Biochemist: The target is 2'-5' RNA ligase from Clostridium, and the starting binder is an antibody Fv, with residues numbered sequentially along each chain.
Target: MKYYIVALFDENTYQIISPIQKNMSKKFRANRNSPAPFVLLSAIENPNLDKLYPIVDKIVAPYKSFRIDASDSVYLFEPTKSINLKVDDKGYIKRLSRSLFDMLELNGFSVKSFEDNFVSLANLVYIPRDYKKQSLKLNFPDIYDENSCVKLRIKSIEIWKLPTVKKNTPLKSYVLKDF
Starting design: VH: EVKLHQSGAELVNPGASVKISCKAPGYTSTIHYVEWVKQRPGHGLEWIGEINVDSGSTNYNEKFKDKATFTADTSSNTAYMQLSSLTSDDSAVYYCAKFLLLYWGQGTTVTVSS VL: DIELTQSPSSMYASLGERVTITCKASQDTHNLMNWFQQKPGKSPKTLIYHGKTLLDGVPSRFSGSGSGQDYSLIISSLEFEDMGIYYCLQMGIDSITFGGGTKLELK

Computed backbone of the complex, before any changes:
């Protein structure tokens, strides 16, 4: 039984990245039942949920809504079977994912750390042969700045049971306060 | 409970290298990230950097990128820091730590002879 | 790098006294501020992480407060074993930085 801890965006951010998600979903024939885009923070196998929730509560509690920088680089990722948007893996997003991994591991959970944070745009049915050979550079000039970056605002953290689906009911939801 | 055990004190000549070990004894908790810190009297504490023991990925404080090299041996749950081209400024107590500096090793004193 | 300035650099206090040590950051650390104690000849011992979360096993007389750039460590009633040097550290940015320390001595 697998679970994800994910970061979700505010409504304005979802409107900004919706064209990217739709374009890439069509190009790679993504699963139509994919959830809204999210940042994967941690993956957990067979957790005791009653023990999990208090620990996640403490780790998330200090965070307020923050921004991440996403690049114009998209790639397919076999471990999650997803279309991923590359993120500048610095600052609070890296500290949050690292803190989740470290504190859950300390408390005996079977957790997986991903080397880099990324936005999962959509789920794939199949990973094409030779998928690892190329990343695709996006062409959305109205979305990206002169440094090929777009700012995405993280608004909430959620715990999801796998598989991830379009109308996912989270087991836990944490809305981050504004500054 | 997290207990980190570091290798013993080192007395070394200028220009030499030293390798400090950091081991989590006995209880099979995996060592996924290890952080390293330098402490000199009168100069405070400085973060040297960190290693992900599973991937081998490293992140160095820019000040130390040409001084310190991190390695690890997952089979023995041991992380290593090598300090190269030693000078008197490298004389310090060196700590390893885990879980974003929540738990600290006992420290390893390195003394570079004049 | 984010610079951390602790105040005072040293102080004397009596048993049972309320002690407050401050840490000021040059930039917003977004509550990712930790406090640790170090006794002479000993390794650091973490007290508080993420601004105000008490590490398991740390006495409840310790607490943290503050946000943004201004943080405090509070000892509600000083005990003999609380003598030592107290440090803040921040990890809101990729590079971790430390305060200069506050030496706490019994009056």
């Amino acid at each position: 039984m697998k679970y994800y801890i994910v970061a979700l965006f505010d409504e304005n951010t979802y409107q900004i990245i919706s064209p990217i998600q739709k374009n890439m979903s069509k190009k790679f024939r993504a699963n139509r039942n994919s959830p809204a885009p999210f940042v994967l923070l941690s993956a957990i196998e067979n957790p005791n949920l009653d023990k999990l929730y208090p620990i996640v509560d403490k780790i998330v509690a200090p965070y307020k809504s923050f921004r991440i920088d996403a690049s114009d680089s998209v790639y397919l990722f076999e471990p999650t079977k997803s279309i991923n948007l590359k993120v500048d893996d610095k600052g609070y997003i890296k500290r949050l994912s690292r803190s989740l991994f470290d504190m859950l591991e300390l408390n005996g959970f079977s957790v997986k750390s991903f080397e880099d944070n990324f936005v999962s745009l959509a789920n794939l049915v199949y990973i094409p042969r030779d998928y690892k050979k190329q990343s695709l550079k996006l062409n959305f000039p109205d979305i990206y700045d002169e440094n090929s970056c777009v700012k995405l605002r993280i608004k909430s953290i959620e715990i999801w049971k796998l598989p991830t689906v379009k109308k996912n009911t989270p087991l836990k939801s944490y809305v981050l306060k504004d500054f | 409970e997290v207990k980190l055990h570091q290798s013993g004190a080192e007395l070394v000549n200028p220009g030499a290298s030293v390798k400090i070990s950091c081991k989590a004894p006995g209880y099979t908790s995996t060592i996924h990230y290890v952080e390293w810190v330098k402490q000199r009297p009168g100069h405070g504490l400085e973060w040297i950097g960190e290693i992900n023991v599973d991937s081998g990925s490293t992140n160095y404080n820019e000040k130390f990128k040409d001084k310190a090299t991190f390695t690890a041996d997952t089979s023995s749950n041991t992380a290593y820091m090598q300090l190269s081209s030693l000078t008197s400024d490298d004389s310090a107590v060196y700590y390893c730590a885990k879980f974003l500096l929540l738990y600290w090793g006992q420290g390893t004193t390195v003394t570079v002879s004049s | 790098d984010i610079e951390l300035t602790q105040s005072p650099s040293s102080m004397y206090a009596s048993l049972g006294e309320r002690v407050t040590i401050t840490c000021k950051a040059s930039q917003d650390t977004h509550n990712l501020m930790n406090w640790f104690q170090q006794k002479p000849g000993k390794s650091p011992k973490t007290l508080i992480y993420h601004g105000k979360t008490l590490l398991d096993g740390v006495p409840s007389r310790f607490s943290g407060s503050g946000s943004g750039q201004d943080y405090s460590l509070i000892i509600s009633s000083l005990e003999f074993e609380d003598m030592g040097i107290y440090y803040c550290l921040q990890m809101g940015i990729d590079s971790i930085t430390f305060g200069g320390g506050t030496k706490l001595e019994l009056k």
All structures and binding effects discussed here are computed, not measured, and may turn out to be wrong. The first mutant is heavy-chain p.Ser29Phe/light-chain p.His30Ser, with one mutation in CDR-H1 and one in CDR-L1. How does it compare with the parent?

Structural biologist: Predicted binding is essentially unchanged, so the parent stays as it was. Heavy-chain position 29 has no steady target contact with either residue. Light-chain His30 hydrogen-bonds to the target's Tyr92 and packs against Tyr92 and Phe179; Ser30 keeps only the Tyr92 packing. Light-chain Asp28 gains a salt bridge with the target's Lys64, which may offset that loss.

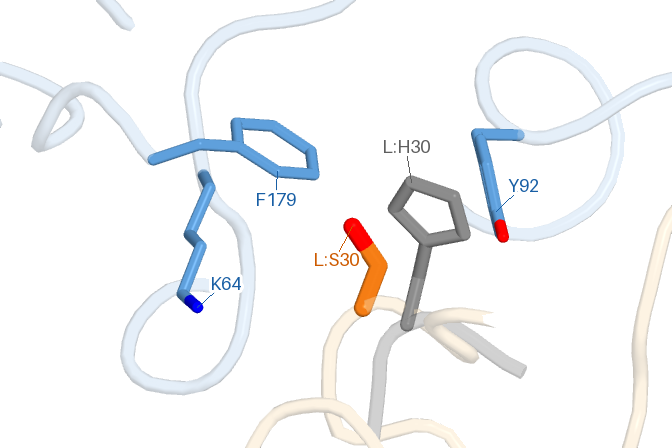
Light-chain p.His30Ser, with the old side chain in gray, the new one in orange and the target's Lys64, Tyr92 and Phe179 in blue. These views use one predicted model apiece and draw its polar contacts as dashes; only those that persist from model to model count as bonds in the text.

Biochemist: Now heavy-chain p.Val34Ala/light-chain p.His30Asn. The first trims a CDR-H1 side chain, and the second puts an amide in CDR-L1.

Structural biologist: This mutant is predicted to bind about as well as the parent, which is kept. Heavy-chain position 34 makes no steady contact before or after. Light-chain Asn30 gives up Phe179 but packs on the target's Tyr63, Lys64 and Tyr92, and its side chain hydrogen-bonds to the backbone of Lys64. Elsewhere, salt bridges appear from heavy-chain Glu50 to the target's Arg95 and from light-chain Asp28 to Lys64, while heavy-chain Thr30 loses its hydrogen bond to Glu105. The gains and losses probably cancel.

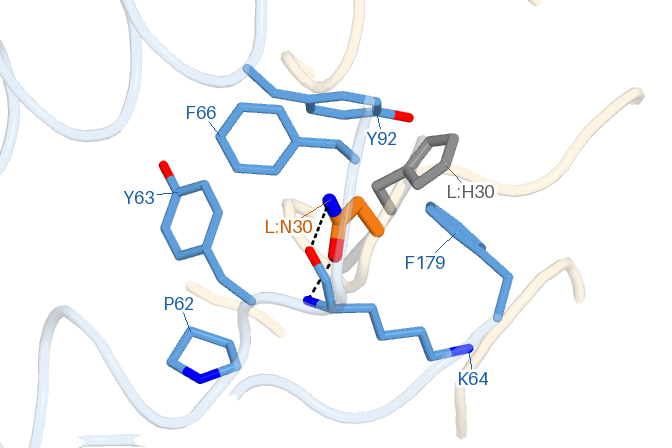
Light-chain p.His30Asn beside the target's Pro62, Tyr63, Lys64, Phe66, Tyr92 and Phe179.

Biochemist: What about heavy-chain p.Leu100Phe/light-chain p.Asn31His? That is a larger, aromatic side chain in CDR-H3 and a ring in CDR-L1.

Structural biologist: Predicted binding is reduced, and the parent is retained. Heavy-chain Leu100 packs on the target's Arg98 and Ser99; Phe100 packs on Arg95 and Arg98 instead. Light-chain His31 keeps Asn31's packing on Pro62 and its hydrogen bond to that residue's backbone, and adds packing on Lys64. The contacts don't explain the drop, and the two mutations can't be separated.

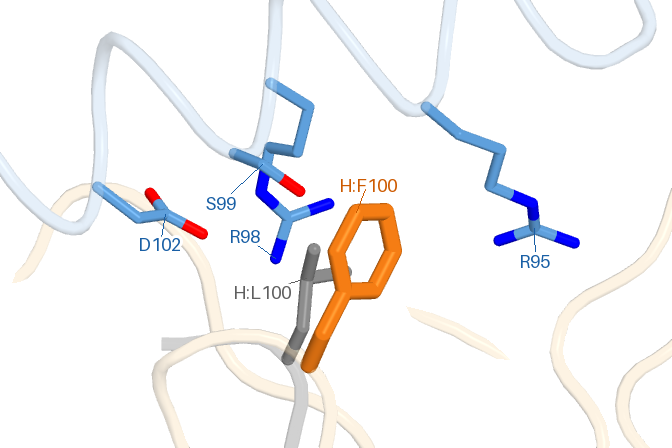
Heavy-chain p.Leu100Phe with the target's Arg95, Arg98, Ser99 and Asp102.

Biochemist: Next, heavy-chain p.Leu102Ser/light-chain p.Thr29Ile, which swaps a greasy side chain for a polar one in CDR-H3 and does the reverse in CDR-L1.

Structural biologist: The pair is expected to hurt binding, so neither mutation is carried forward. Heavy-chain Leu102 packs on the target's Met103, and Ser102 has no steady contact. A small polar side chain is probably a poor substitute beside methionine. Light-chain Thr29 only grazes Tyr92, and Ile29 does no better. Three hydrogen bonds also vanish: heavy-chain Thr30 to Glu105, light-chain Asn31 to the backbone of Pro62, and the backbone of light-chain Asp94 to Arg95.

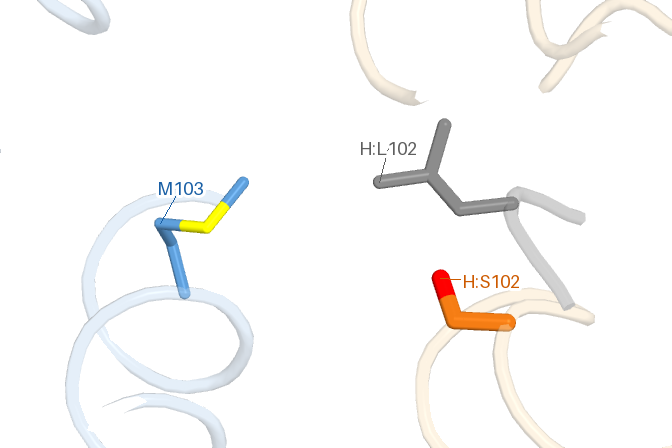
Heavy-chain p.Leu102Ser next to the target's Met103.

Biochemist: Then heavy-chain p.Phe99Glu/light-chain p.Ile93Pro: an acid replaces an aromatic ring in CDR-H3, and a proline enters CDR-L3.

Structural biologist: The modelled interaction gets much weaker, and the parent stands. Heavy-chain Phe99 packs on the target's Asp102 and Leu106. Glu99 loses Leu106 and sits close to Asp102, where two negative charges probably repel. Light-chain Pro93 swaps Ile93's backbone hydrogen bond to Arg95 for one with Gly91, and packs on Gly91 and Tyr92. Heavy-chain Glu50 gains a salt bridge with Arg95, but heavy-chain Thr30, Ser57 and Leu102 lose their contacts with Glu105, Glu115 and Met103.

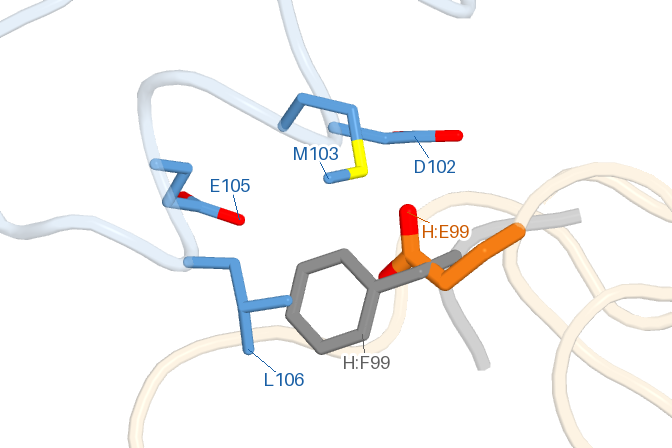
Heavy-chain p.Phe99Glu with the target's Asp102, Met103, Glu105 and Leu106.

Biochemist: Consider heavy-chain p.Phe99Asp/p.Leu100Val, two neighbouring mutations in CDR-H3.

Structural biologist: Predicted binding is again greatly reduced, leaving the parent in place. The model doesn't place this mutant reliably against the target, so there are no new contacts to interpret. What is at stake is Phe99's packing on Asp102 and Leu106 and Leu100's on Arg98 and Ser99. An acid facing Asp102 is a plausible problem, but the share due to Val100 is unknown.

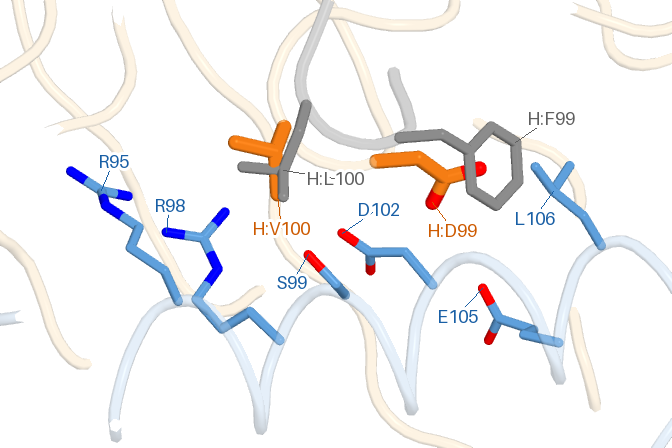
Heavy-chain p.Phe99Asp/p.Leu100Val with the target's Arg95, Arg98, Ser99, Asp102, Glu105 and Leu106.

Biochemist: Back to the light chain with p.His30Tyr/p.Ser95Arg, an aromatic side chain in CDR-L1 and a positive charge in CDR-L3.

Structural biologist: No real change is predicted, and the parent is kept. Tyr30 packs on the target's Tyr63, Lys64, Phe66 and Tyr92, a wider patch than His30 covers, though it loses Phe179 and the hydrogen bond to Tyr92. Ser95 scarcely meets the target's Arg95, and Arg95 in the light chain finds no steady partner. Heavy-chain Leu100 gains a backbone hydrogen bond to Asp102, but light-chain Asn31, Leu32 and His50 lose contacts with Pro62, Tyr92 and Pro62 respectively. That rearrangement may be why the broader packing brings no benefit.

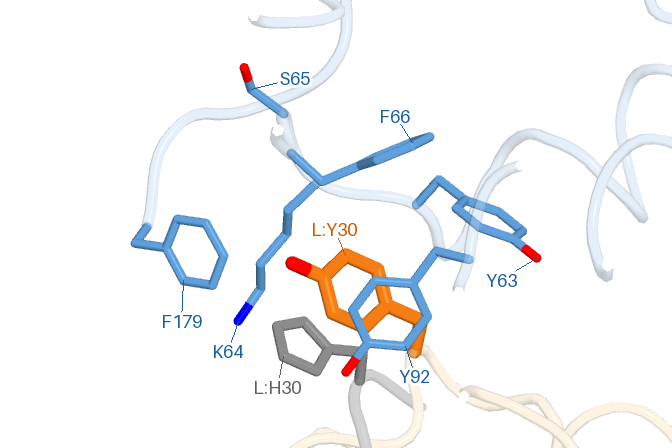
Light-chain p.His30Tyr among the target's Tyr63, Lys64, Ser65, Phe66, Tyr92 and Phe179.

Biochemist: And light-chain p.Thr53Asn/p.Ile93Pro, in CDR-L2 and CDR-L3?

Structural biologist: Predicted binding is improved, so Asn53 and Pro93 both enter the parent. Thr53 has no steady contact, whereas Asn53 packs on the target's Lys58. Pro93 packs on Gly91 and Tyr92 in place of Ile93's backbone hydrogen bond to Arg95. The backbone of light-chain Gly92 now bonds to Arg95, while the hydrogen bonds of Asn31 and Asp94 are lost. The new packing may account for the gain, but the two mutations arrive together and share the credit.

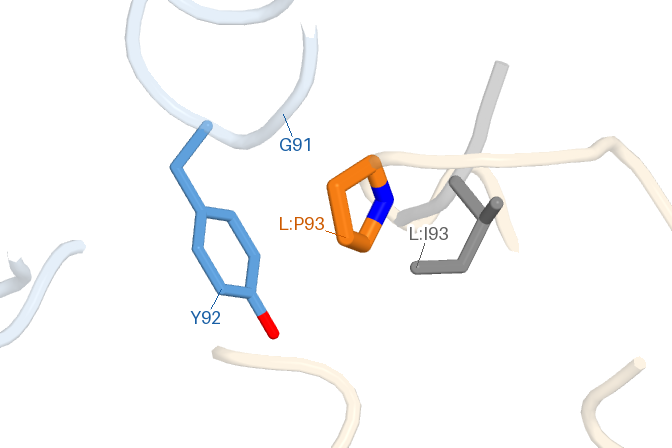
Light-chain p.Ile93Pro with the target's Gly91 and Tyr92.

Biochemist: The same two positions change in light-chain p.Asn53Gln/p.Pro93Phe, both to larger side chains.

Structural biologist: This mutant is predicted to bind more weakly than the new parent, which is unchanged. Gln53 still packs on the target's Lys58. Phe93 keeps Tyr92 but loses Gly91, and the backbone hydrogen bond from light-chain Gly92 to Arg95 disappears. The bulkier ring may fit this spot less well than proline.

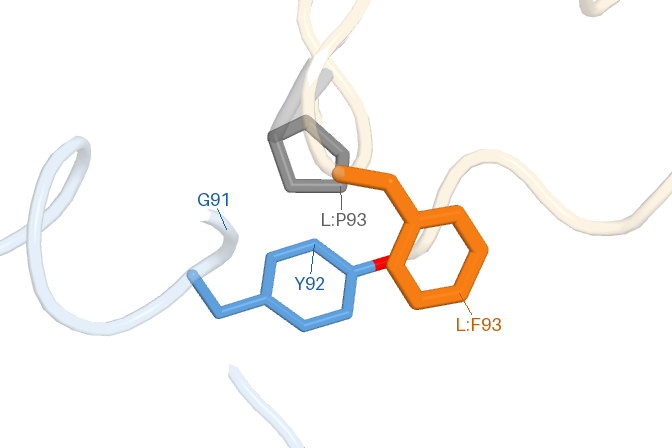
Light-chain p.Pro93Phe with the target's Gly91 and Tyr92.

Biochemist: How about heavy-chain p.Phe99Leu/light-chain p.Pro93Ala? One keeps a greasy side chain in CDR-H3, and the other trims CDR-L3.

Structural biologist: A large loss of binding is predicted, and the parent remains. Leu99 still packs on the target's Asp102 and Leu106, so its own contacts don't explain the result; the missing aromatic ring may matter. Ala93 merely brushes Arg95, having lost Gly91 and Tyr92. Heavy-chain Leu102 and light-chain Tyr49 both lose Met103, and light-chain His50 loses Ile59. A new salt bridge from heavy-chain Glu50 to Lys94 and new light-chain Asp94 contacts with Lys90 and Arg95 evidently don't compensate.

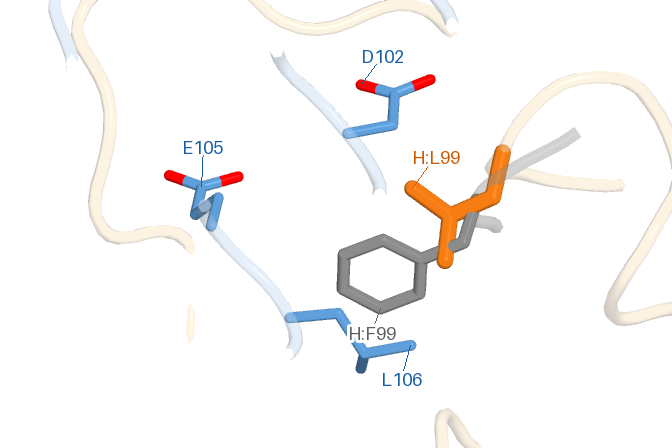
Heavy-chain p.Phe99Leu with the target's Asp102, Glu105 and Leu106.

Biochemist: Try heavy-chain p.Tyr33Asp/light-chain p.Pro93Ser, which places an acid in CDR-H1 and a small polar residue in CDR-L3.

Structural biologist: Predicted binding falls sharply, and the parent stays. That is instructive, because Asp33 gains a salt bridge with the target's Arg98, on which Tyr33 only packs. The added charge may not repay the loss of the aromatic ring. Ser93 loses the packing on Gly91 and Tyr92 and makes a backbone hydrogen bond to Arg95. Light-chain Asp94 gains hydrogen bonds to Gly91 and Arg95, while Gly92 loses its own to Arg95. The two mutations' shares remain unresolved.

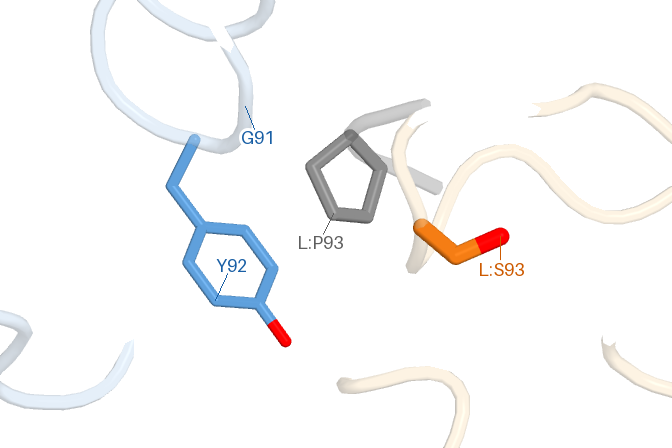
Light-chain p.Pro93Ser with the target's Gly91 and Tyr92.

Biochemist: Next comes light-chain p.His30Asn/p.Met33Leu, both in CDR-L1.

Structural biologist: Binding is predicted to hold steady, with no change to the parent. Position 33 has no steady contact either way. His30 packs on the target's Tyr92 and Phe179 in this parent; Asn30 packs on Tyr63 and Tyr92 and hydrogen-bonds to the backbone of Lys64. Heavy-chain His32 also gains a hydrogen bond to Glu105, and light-chain Ile96 packs on Arg95. Position 30 again seems to trade one set of contacts for another.

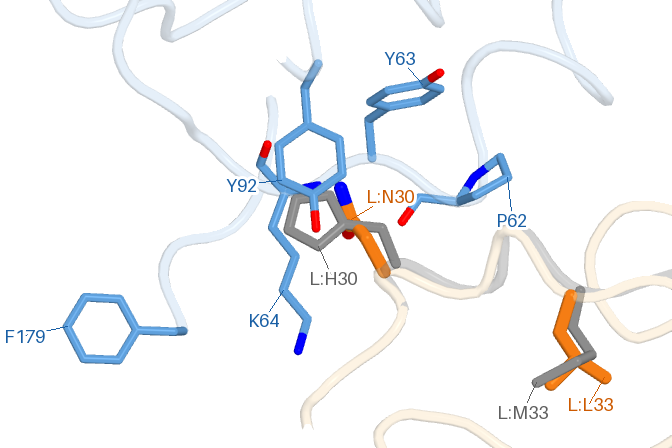
Light-chain p.His30Asn/p.Met33Leu with the target's Pro62, Tyr63, Lys64, Tyr92 and Phe179.

Biochemist: What does light-chain p.Tyr49Val/p.Asn53Thr do, with one mutation in the framework and one in CDR-L2?

Structural biologist: It is expected to hurt binding, so the parent keeps Tyr49 and Asn53. Tyr49 packs on the target's Met103 and Asn53 on Lys58; Val49 and Thr53 make neither contact. The smaller side chains probably don't reach, though which loss matters more is unclear.

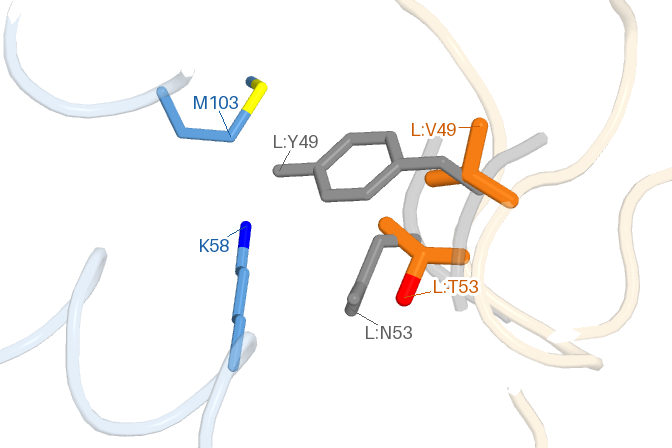
Light-chain p.Tyr49Val/p.Asn53Thr with the target's Lys58 and Met103.

Biochemist: And heavy-chain p.Thr30Ser/light-chain p.His30Met, in CDR-H1 and CDR-L1?

Structural biologist: This mutant is predicted to bind more tightly, and both mutations join the parent. Heavy-chain Ser30 loses Thr30's hydrogen bond to the target's Glu105. Light-chain Met30 gives up Phe179 but packs on Tyr63, Lys64 and Tyr92, and light-chain His50 gains a hydrogen bond to the backbone of Ile59. A flexible, greasy side chain probably suits this partly aromatic patch, but the pair was not split.

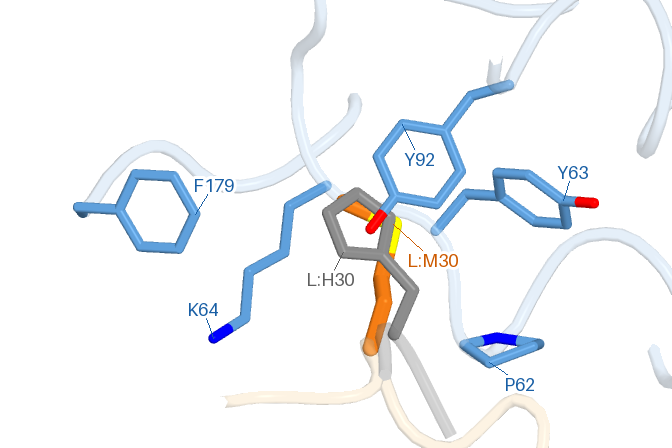
Light-chain p.His30Met with the target's Pro62, Tyr63, Lys64, Tyr92 and Phe179.

Biochemist: Now heavy-chain p.Asp54Glu/p.Leu100Asp: a longer acid in CDR-H2 and a new acid in CDR-H3.

Structural biologist: The modelled interaction gets stronger, and both mutations are carried forward. Position 54 has no steady contact before or after. Leu100 packs on the target's Arg95, Arg98 and Ser99; Asp100 forms salt bridges with both arginines and a hydrogen bond to Ser99. Opposite charges plausibly drive the gain. Heavy-chain Tyr33 also reaches Lys94, and light-chain Met30 reaches Phe66, despite lost contacts from light-chain Tyr49 to Met103 and Met91 to Arg95.

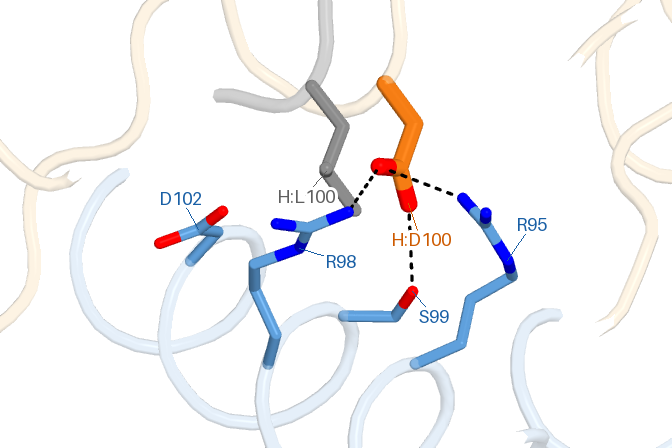
Heavy-chain p.Leu100Asp with the target's Arg95, Arg98, Ser99 and Asp102.

Biochemist: Which design is the overall best, and what does this target want from a binder?

Structural biologist: The overall best is that last mutant, predicted to bind far more tightly than the starting design. It carries heavy-chain p.Thr30Ser/p.Asp54Glu/p.Leu100Asp and light-chain p.His30Met/p.Thr53Asn/p.Ile93Pro.
Final design: VH: EVKLHQSGAELVNPGASVKISCKAPGYTSSIHYVEWVKQRPGHGLEWIGEINVESGSTNYNEKFKDKATFTADTSSNTAYMQLSSLTSDDSAVYYCAKFDLLYWGQGTTVTVSS VL: DIELTQSPSSMYASLGERVTITCKASQDTMNLMNWFQQKPGKSPKTLIYHGKNLLDGVPSRFSGSGSGQDYSLIISSLEFEDMGIYYCLQMGPDSITFGGGTKLELK

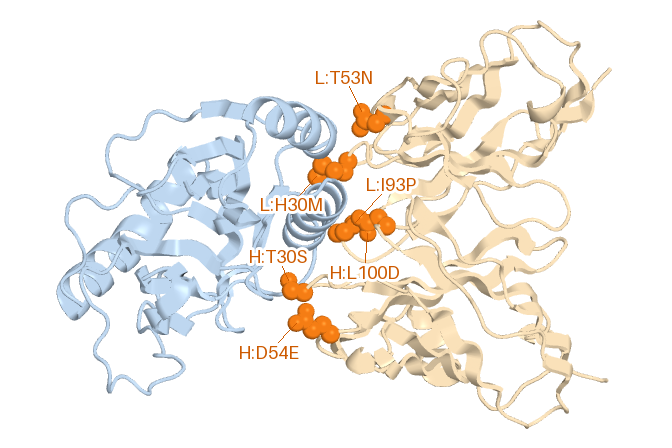
The whole final complex, with the target in pale blue, the binder in pale orange and the side chains that differ from the start as orange spheres.

Structural biologist: The predictions favor acids facing the target's Arg95 and Arg98: heavy-chain Glu35 and Glu50, which were never mutated, and Asp100. Placement matters, since Asp33 comes with a large predicted loss despite its salt bridge. Tyrosine looks preferable there, though Pro93 changed alongside it.

At heavy-chain position 99, keep phenylalanine: Glu, Asp and Leu all appear in much weaker mutants, each with a second mutation. Avoid acids beside the target's Asp102 in particular. Leucine at heavy-chain 102 suits Met103 better than serine does, as far as one paired test can show.

In the light chain, position 30 is tolerant. Ser, Asn and Tyr roughly match His, while Met appears in an improved pair, packing on Tyr63, Lys64, Phe66 and Tyr92. Proline is favored at 93 over Phe, Ala and Ser, and asparagine at 53 over Gln and Thr, though every one of those comparisons involves a second mutation. Finally, more contacts do not guarantee a better prediction: heavy-chain Thr30's hydrogen bond is lost in an improved mutant, and Leu99 keeps its contacts in a much poorer one.